Biochemist: The target is a plasmid stabilization system protein from Photorhabdus.

Target sequence: MIYKVQVAETAYQTLSIIEDYKVYTMGLEAAQNLVDDLLIESSRLIGENPLAYGYSSMLLDKGIQFHQWFSKDRQFRAIYDVVGGEIQILAYASTNQDLITLLYQLLIIH

Starting minibinder sequence: SNVTLDEVLPFVAKRDKVTKELKSMKFHAKEFEKAGKLNQENYAKFEKLYNQFIAMRADKSLTIKQLDKIITALEKKVTPLYKIFKKAYEELVA

Co-folded model of the target and the binder:
């Protein structure tokens, strides 16, 4: 099956929030490179094999079947859904961030 | 709503270019000031554009389409000013 990768506006919003947080420790240009790399690398790898990355166990416990992709250094993750041959990246977060609260605040879950 | 990666990447490219040009002008302005050669009118233009860029980044309610529109308008003003700063800096250090 051929998968189109889509990026939800909420996903870009969360990348922008990560960028702002990182500016204080690494400066604007480095923070932008970090989130640009997250966007590009996650999109490429998820698009190549969307089923290679498992569900979030925390979300599964709530009855929600979203996949998670981890960055190479495992400091960040992308939360995505696979629906009808399409991939929808819903949010980015640090690995330590409370996913339930984040997704609720973004109105992704109810 | 969703956008394709092909719709997001043009904004990212323009934003990265504007970031680099503004950072360069900030550096140039510091060097002009040290040399007693800072053009106040050009610095005011730089500061206004820098503040508009920061305001765009701060507004998390903007969609990718809105961001692309804003960054495109910013680029049209930033790049010509950057060329002026760059030329003046090259003359300063020649």
């Amino acid at each position: 099956m051929i998968y189109k990768v889509q990026v939800a506006e909420t996903a870009y919003q969360t990348l922008s929030i990560i960028e702002d947080y990182k500016v204080y420790t690494m400066g604007l240009e480095a923070a932008q490179n970090l989130v640009d790399d997250l966007l590009i690398e996650s999109s490429r790898l998820i698009g190549e094999n969307p089923l290679a990355y498992g569900y979030s166990s925390m979300l599964l416990d709530k009855g929600i079947q979203f996949h998670q992709w981890f960055s190479k250094d495992r400091q960040f993750r992308a939360i995505y859904d696979v629906v009808g041959g399409e991939i929808q990246i819903l949010a980015y977060a640090s690995t330590n961030q409370d996913l339930i609260t984040l997704l609720y605040q973004l109105l992704i879950i109810h | 709503s969703n956008v394709t990666l092909d719709e997001v990447l043009p904004f990212v490219a323009k934003r990265d270019k504007v970031t680099k040009e503004l950072k360069s002008m900030k550096f140039h302005a510091k060097e002009f000031e040290k040399a007693g050669k800072l053009n106040q009118e050009n610095y005011a233009k730089f500061e206004k554009l820098y503040n508009q860029f920061i305001a765009m980044r701060a507004d998390k309610s903007l969609t990718i389409k809105q961001l692309d529109k804003i960054i495109t308008a910013l680029e049209k003003k930033v790049t010509p000013l950057y060329k002026i700063f760059k030329k003046a800096y090259e003359e300063l250090v020649a």

Structural biologist: All structures and outcomes here are predictions, with no experimental measurement behind them.

Biochemist: The first candidate combines S1F, R15Y and K60L. What does it replace, and how does it fare?

Structural biologist: Binder Ser1 shares a backbone hydrogen bond with target Glu9. Binder Arg15 hydrogen-bonds to target Tyr12 and Gln32 and forms salt bridges with Glu19 and Asp36, while binder Lys60 engages target Ser16 and Asp20. The combination is computed to be strongly unfavorable, leaving no reliable binding pose. Removing positive charges from this acidic surface is a plausible cause.

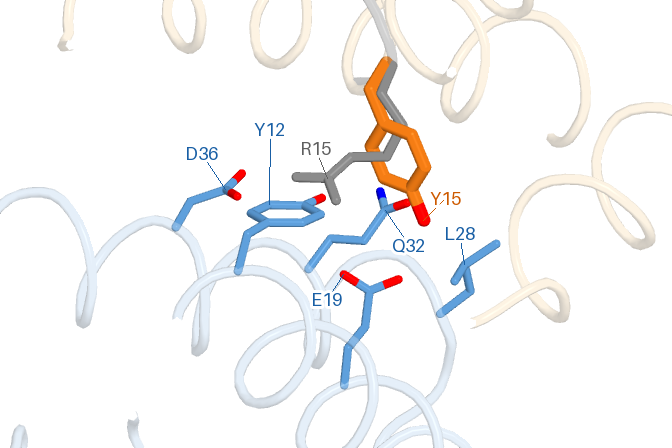
R15Y overlaid on the parent pose near target Tyr12, Glu19, Gln32 and Asp36, with the old side chain gray, the new one orange and target residues blue. Throughout, dashed lines are the polar contacts of just the one model drawn; the description keeps to bonds found in a majority of the models.

Biochemist: What about I64H?

Structural biologist: Ile64, in the binder's third helix, rests against target Glu9 and Tyr12, with a backbone hydrogen bond to Glu9. Histidine is computed to be highly unfavorable, and the binder's placement becomes uncertain. A polar ring probably substitutes poorly for compact aliphatic packing.

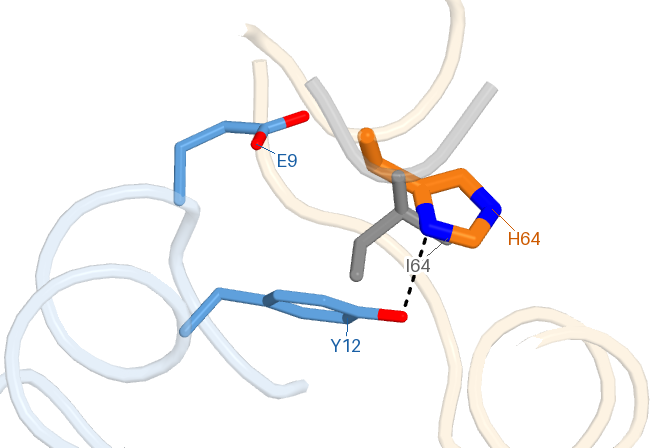
I64H beside target Glu9 and Tyr12.

Biochemist: And N2T, in the binder's short strand?

Structural biologist: Binder Asn2 touches target Gln6 and Ala8 and hydrogen-bonds to Gln88. The mutation is computed to be favorable and enters the parent sequence. Threonine hydrogen-bonds to target Gln6 instead and lies along Gln6, Val7 and Ala8. Its branched side chain suits an extended backbone, which may help the strands pair.

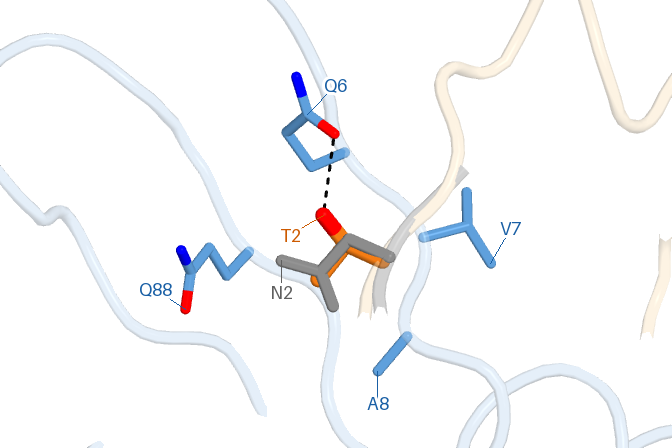
N2T with target Gln6, Val7, Ala8 and Gln88.

Biochemist: How do V3I, K23R and L67S do together?

Structural biologist: Binder Val3 pairs its backbone with target Val7, binder Lys23 forms a salt bridge with target Glu29, and binder Leu67 leans on target Tyr12. This candidate is computed to be very unfavorable, with no dependable complex. Serine may leave the tyrosine less covered, but the three effects cannot be separated.

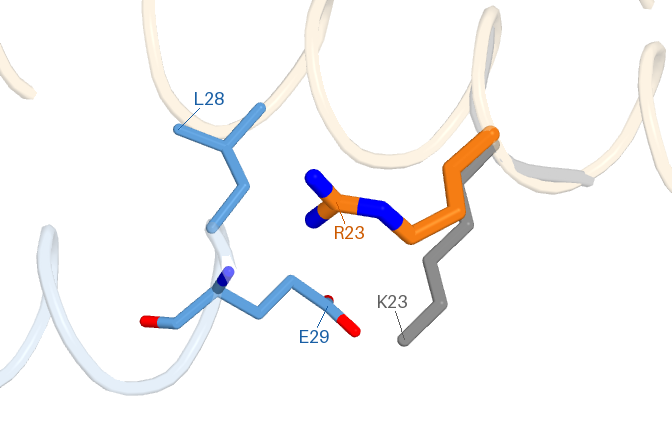
K23R overlaid on the parent pose near target Leu28 and Glu29.

Biochemist: What does K60L do alone?

Structural biologist: Lys60 reaches from a binder loop to hydrogen-bond with target Ser16 and pair with the charge of Asp20. Leucine is computed to be strongly unfavorable, and no trustworthy pose emerges. It can supply neither polar interaction. That loss could suffice to explain the first candidate, although it does not clear the other mutations there.

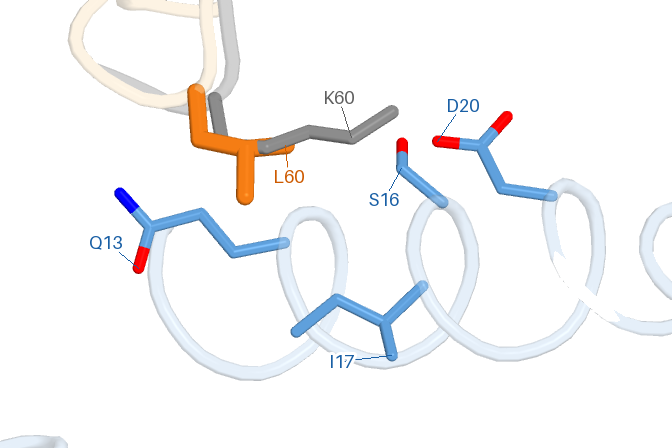
K60L among target Gln13, Ser16, Ile17 and Asp20.

Biochemist: And V3R?

Structural biologist: Binder Val3 holds target Val7 through backbone hydrogen bonding. The change is computed to be highly unfavorable, with the binding arrangement unresolved. Arginine has the same backbone groups, so that contact alone does not explain it. Perhaps the position needs a compact, nonpolar side chain.

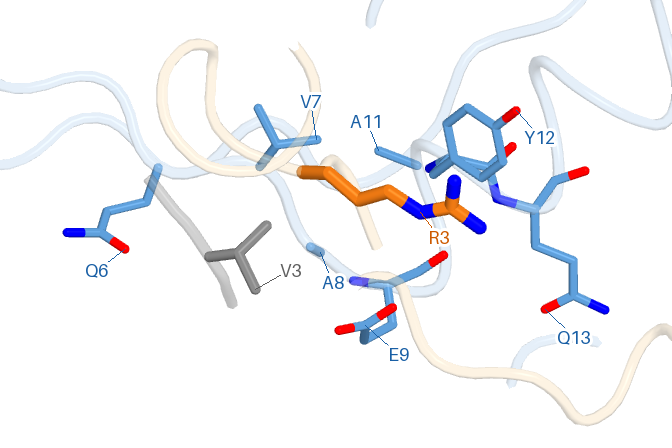
V3R overlaid on the parent pose near target Val7, Ala8, Glu9 and Tyr12.

Biochemist: What happens next door, with T4P?

Structural biologist: Thr4, just before the binder's first helix, only grazes target Lys4, Val5 and Gln6. Proline is computed to be strongly favorable and joins the parent sequence. It sits against target Gln6, and binder Leu5 gains contact with target Val5. The ring probably restrains the backbone in a shape that fits the target strand.

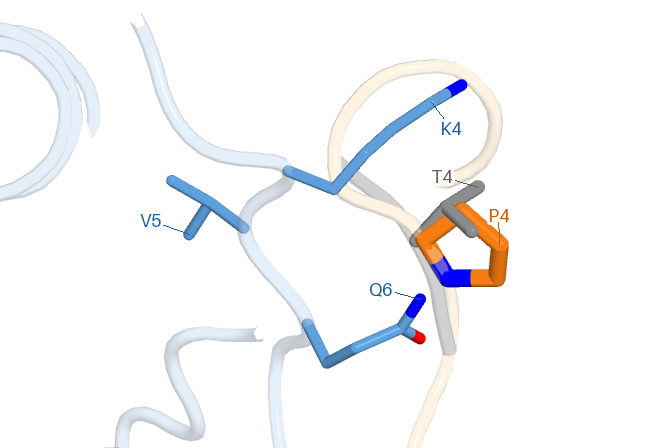
T4P alongside target Lys4, Val5 and Gln6.

Biochemist: Suppose that position then takes P4Q.

Structural biologist: That replaces the ring lying against target Gln6, and is computed to be very unfavorable. Glutamine only skims the strand, as threonine does, and binder Leu5 loses its packing with target Val5. This fits the idea that proline positions its neighbor.

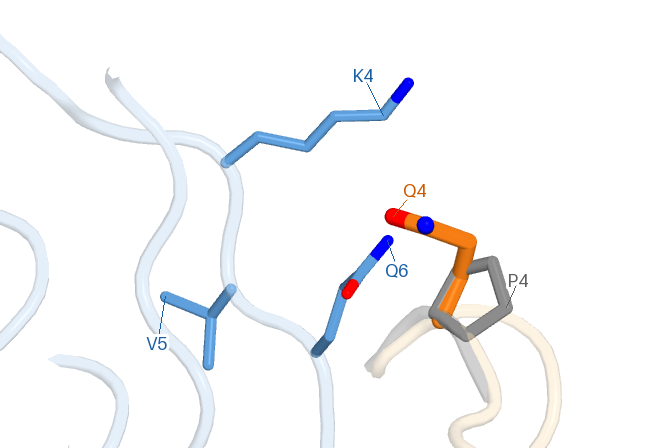
P4Q alongside target Lys4, Val5 and Gln6.

Biochemist: How about T63Y?

Structural biologist: Thr63, in the loop before the binder's third helix, touches target Glu9. Tyrosine is computed to be unfavorable. It still touches the same glutamate, so the contacts offer no clear explanation.

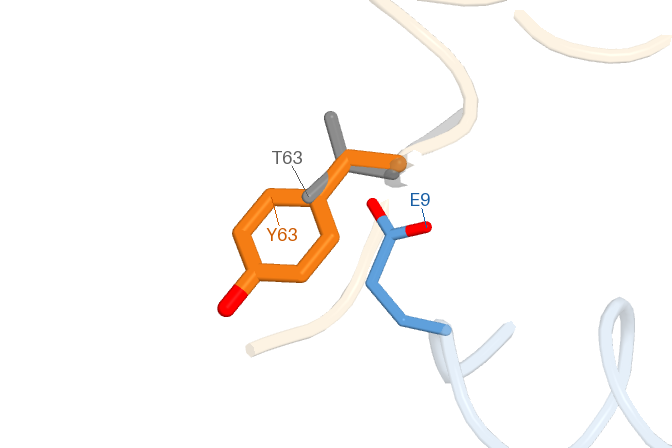
T63Y next to target Glu9.

Biochemist: What comes of combining S1F, P4Q and R15V?

Structural biologist: Binder Ser1 and Pro4 meet target Glu9 and Gln6, respectively, while binder Arg15 links target Tyr12, Glu19, Gln32 and Asp36. The set is computed to be strongly unfavorable and yields no credible pose. P4Q is already costly alone, and losing the arginine's salt bridges may add to the damage.

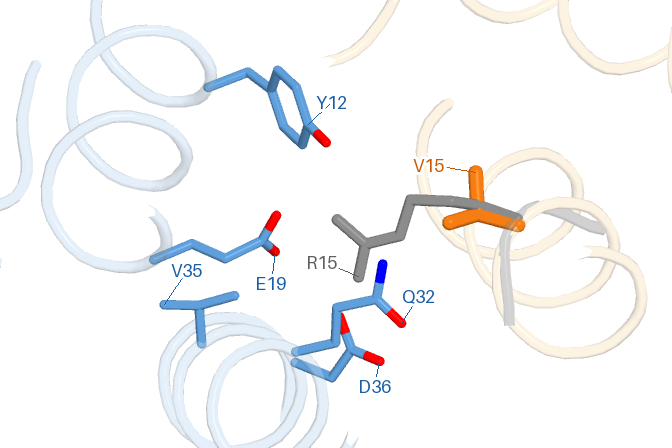
R15V overlaid on the parent pose near target Tyr12, Glu19, Gln32 and Asp36.

Biochemist: And V8I with R15Q and F53V?

Structural biologist: In the binder's first helix, Val8 contacts target Val7 and Arg15 holds its polar network. Phe53, in the binder's second helix, brushes target Leu28 and Gln32. Together the mutations are computed to be highly unfavorable. Isoleucine keeps its contact, valine has no stable partner, and glutamine retains only packing with target Gln32. Binder Leu5 also stops packing against target Val5, despite new contacts elsewhere. The missing salt bridges are a likely contributor, though their effect is not isolated.

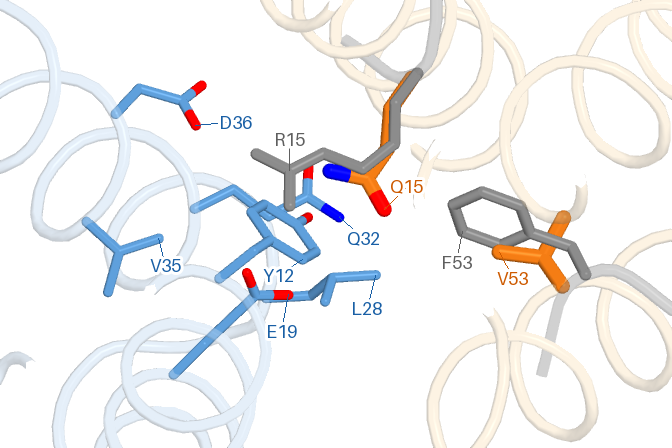
R15Q and F53V with target Tyr12, Glu19, Leu28, Gln32 and Asp36.

Biochemist: What does L9F do?

Structural biologist: In the parent sequence, binder Leu9 lies just within reach of target Leu39 and Ile40. Phenylalanine is computed to be very unfavorable. It finds no lasting contact, binder Thr2 loses its hydrogen bond to target Gln6, and binder Leu5 loses its backbone bond to target Val5 and its packing with Leu39. The bulky ring may displace the binder.

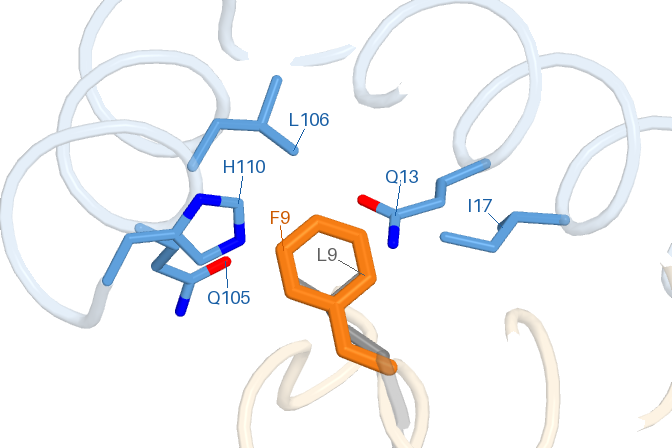
L9F with the parent binder overlaid on the new pose, near target Gln13, Ile17, Gln105, Leu106 and His110.

Biochemist: Back in the third helix, how does I64Y fare?

Structural biologist: It replaces the isoleucine nestled against target Glu9 and Tyr12, and is computed to be unfavorable. The backbone hydrogen bond survives, but the packing disappears, and binder Thr63 also loses target Glu9. Taken with histidine, this suggests that flat rings fit here less well than isoleucine.

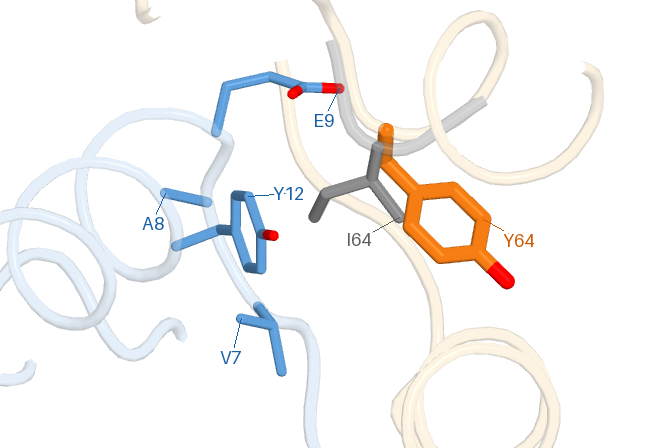
I64Y with target Val7, Ala8, Glu9 and Tyr12.

Biochemist: What about L5A, L9V and T63S?

Structural biologist: Binder Leu5 contacts target Val5, Leu39 and Ser43, binder Leu9 skims target Leu39 and Ile40, and binder Thr63 meets target Glu9. This candidate is computed to be unfavorable. Alanine keeps only target Val5, and serine scarcely reaches Glu9. Binder Val9 and Val8 pick up target Ile40 and Leu39, respectively, but apparently that does not offset the packing lost by the smaller side chains.

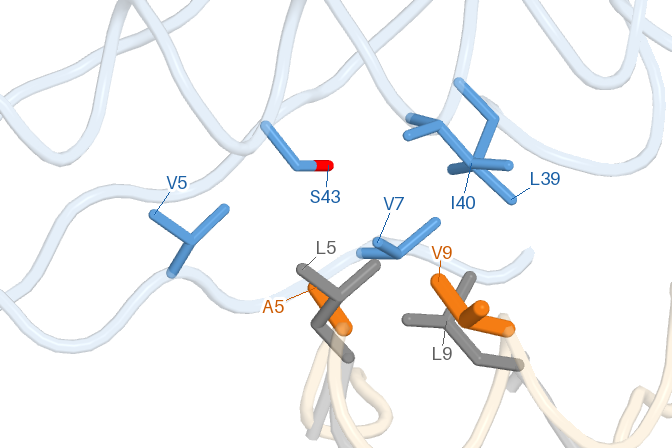
L5A and L9V facing target Val5, Leu39, Ile40 and Ser43.

Biochemist: And P4N?

Structural biologist: Binder Pro4 rests on target Gln6. Asparagine there is computed to be strongly unfavorable, and the binder cannot be placed reliably. Like threonine and glutamine, it lacks the ring that seems to organize the junction of strand and helix.

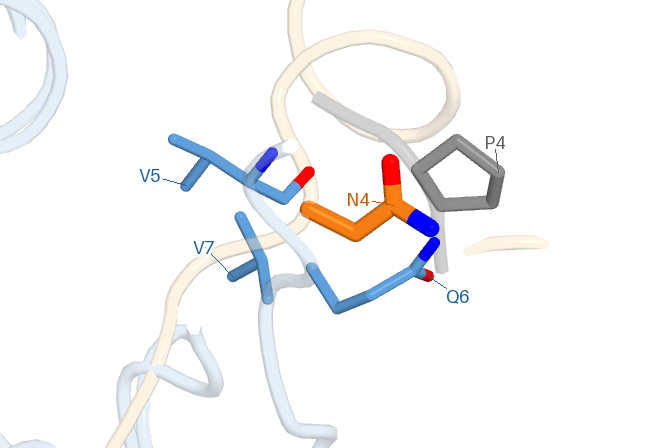
P4N overlaid on the parent pose beside target Val5, Gln6 and Val7.

Biochemist: What is the effect of T19S?

Structural biologist: Thr19, on the binder's first helix, touches target Leu28 and Gln32 and hydrogen-bonds to the latter. Serine is computed to be roughly neutral, so the parent sequence keeps threonine. The hydrogen bond persists without the packing, while binder Leu9 gains contact with target Leu39. The hydroxyl may matter more than the methyl group.

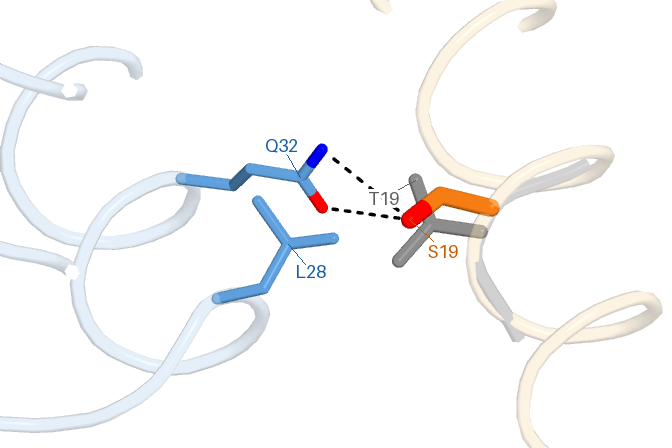
T19S near target Leu28 and Gln32.

Biochemist: How do D16A, K23L and I54M fare?

Structural biologist: Binder Asp16 sits close to the likewise negative target Asp36, binder Lys23 pairs with target Glu29, and binder Ile54 has no consistent target contact. The combination is computed to be favorable, and all three enter the parent sequence. Alanine lightly touches target Asp36, leucine lies against Glu29, and methionine brushes Leu28, though binder Leu5 loses target Leu39. Relief of charge repulsion is a plausible reason, but no mutation can take sole credit.

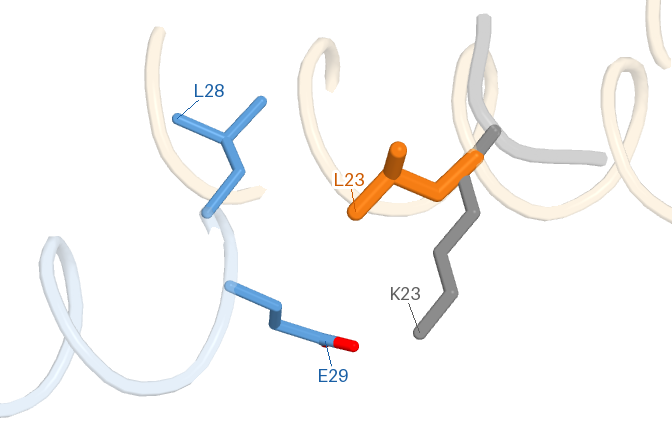
K23L near target Leu28 and Glu29.

Biochemist: And L5F with L23I and R57E?

Structural biologist: Binder Leu5 now contacts target Val5 and Ser43, and binder Leu23 meets target Glu29. Arg57, in the binder's second helix, forms salt bridges with target Glu19 and Asp20 and touches Leu28. This set is computed to be unfavorable. Phenylalanine adds target Ile40 and Arg44, but isoleucine hardly reaches Glu29, and the new glutamate puts negative charge beside Glu19. Binder Arg15 also loses its hydrogen bond to target Tyr12. The charge reversal may outweigh the added packing.

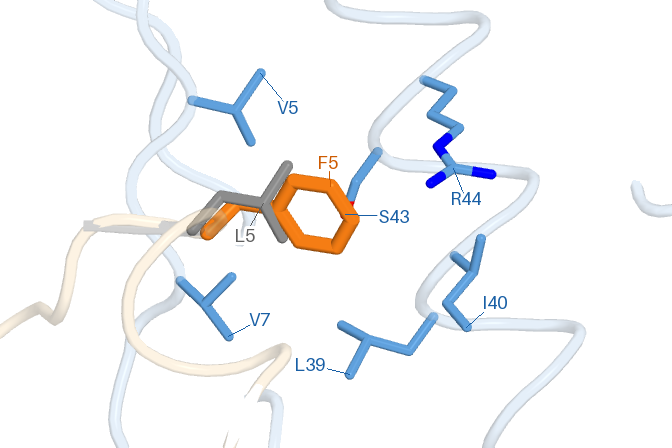
L5F among target Val5, Leu39, Ile40, Ser43 and Arg44.

Biochemist: Which sequence ranks highest overall?

Structural biologist: The one carrying N2T, T4P, D16A, K23L and I54M. It is computed to be far more favorable than the start, with a confidently predicted interface.

Final sequence: STVPLDEVLPFVAKRAKVTKELLSMKFHAKEFEKAGKLNQENYAKFEKLYNQFMAMRADKSLTIKQLDKIITALEKKVTPLYKIFKKAYEELVA

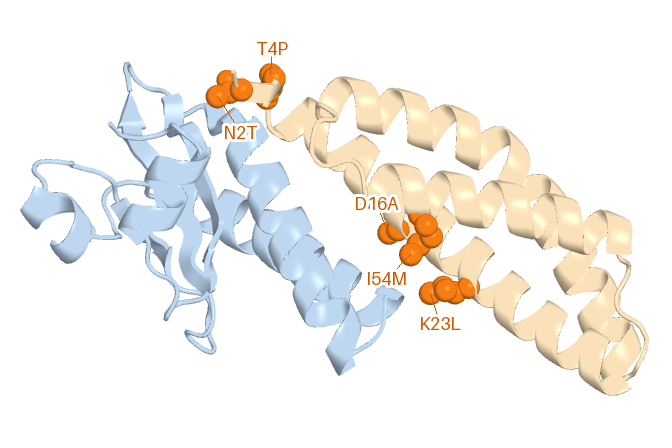
The whole final complex, with the target pale blue, the binder pale orange and side chains that differ from the start as orange spheres.

Biochemist: So what does this target want from a binder?

Structural biologist: The predictions favor a short binder strand paired with the target's Val5 to Ala8 stretch, using Thr2, a compact Val3 and especially Pro4, followed by a sizable hydrophobic residue at position 5. They favor nonpolar packing around target Tyr12, supplied by binder Phe11, Ile64 and Leu67. They also favor positive charge facing target Glu19, Asp20 and Asp36, from binder Arg15, Arg57 and Lys60, although only the lysine is examined alone. Binder position 19 accepts either threonine or serine.

The changes to avoid are replacing binder Pro4 or Lys60, putting arginine at position 3, and introducing aromatic rings at positions 9, 63 or 64. Acidic residues at binder positions 16 and 57 also look undesirable, though that inference rests on combined mutations.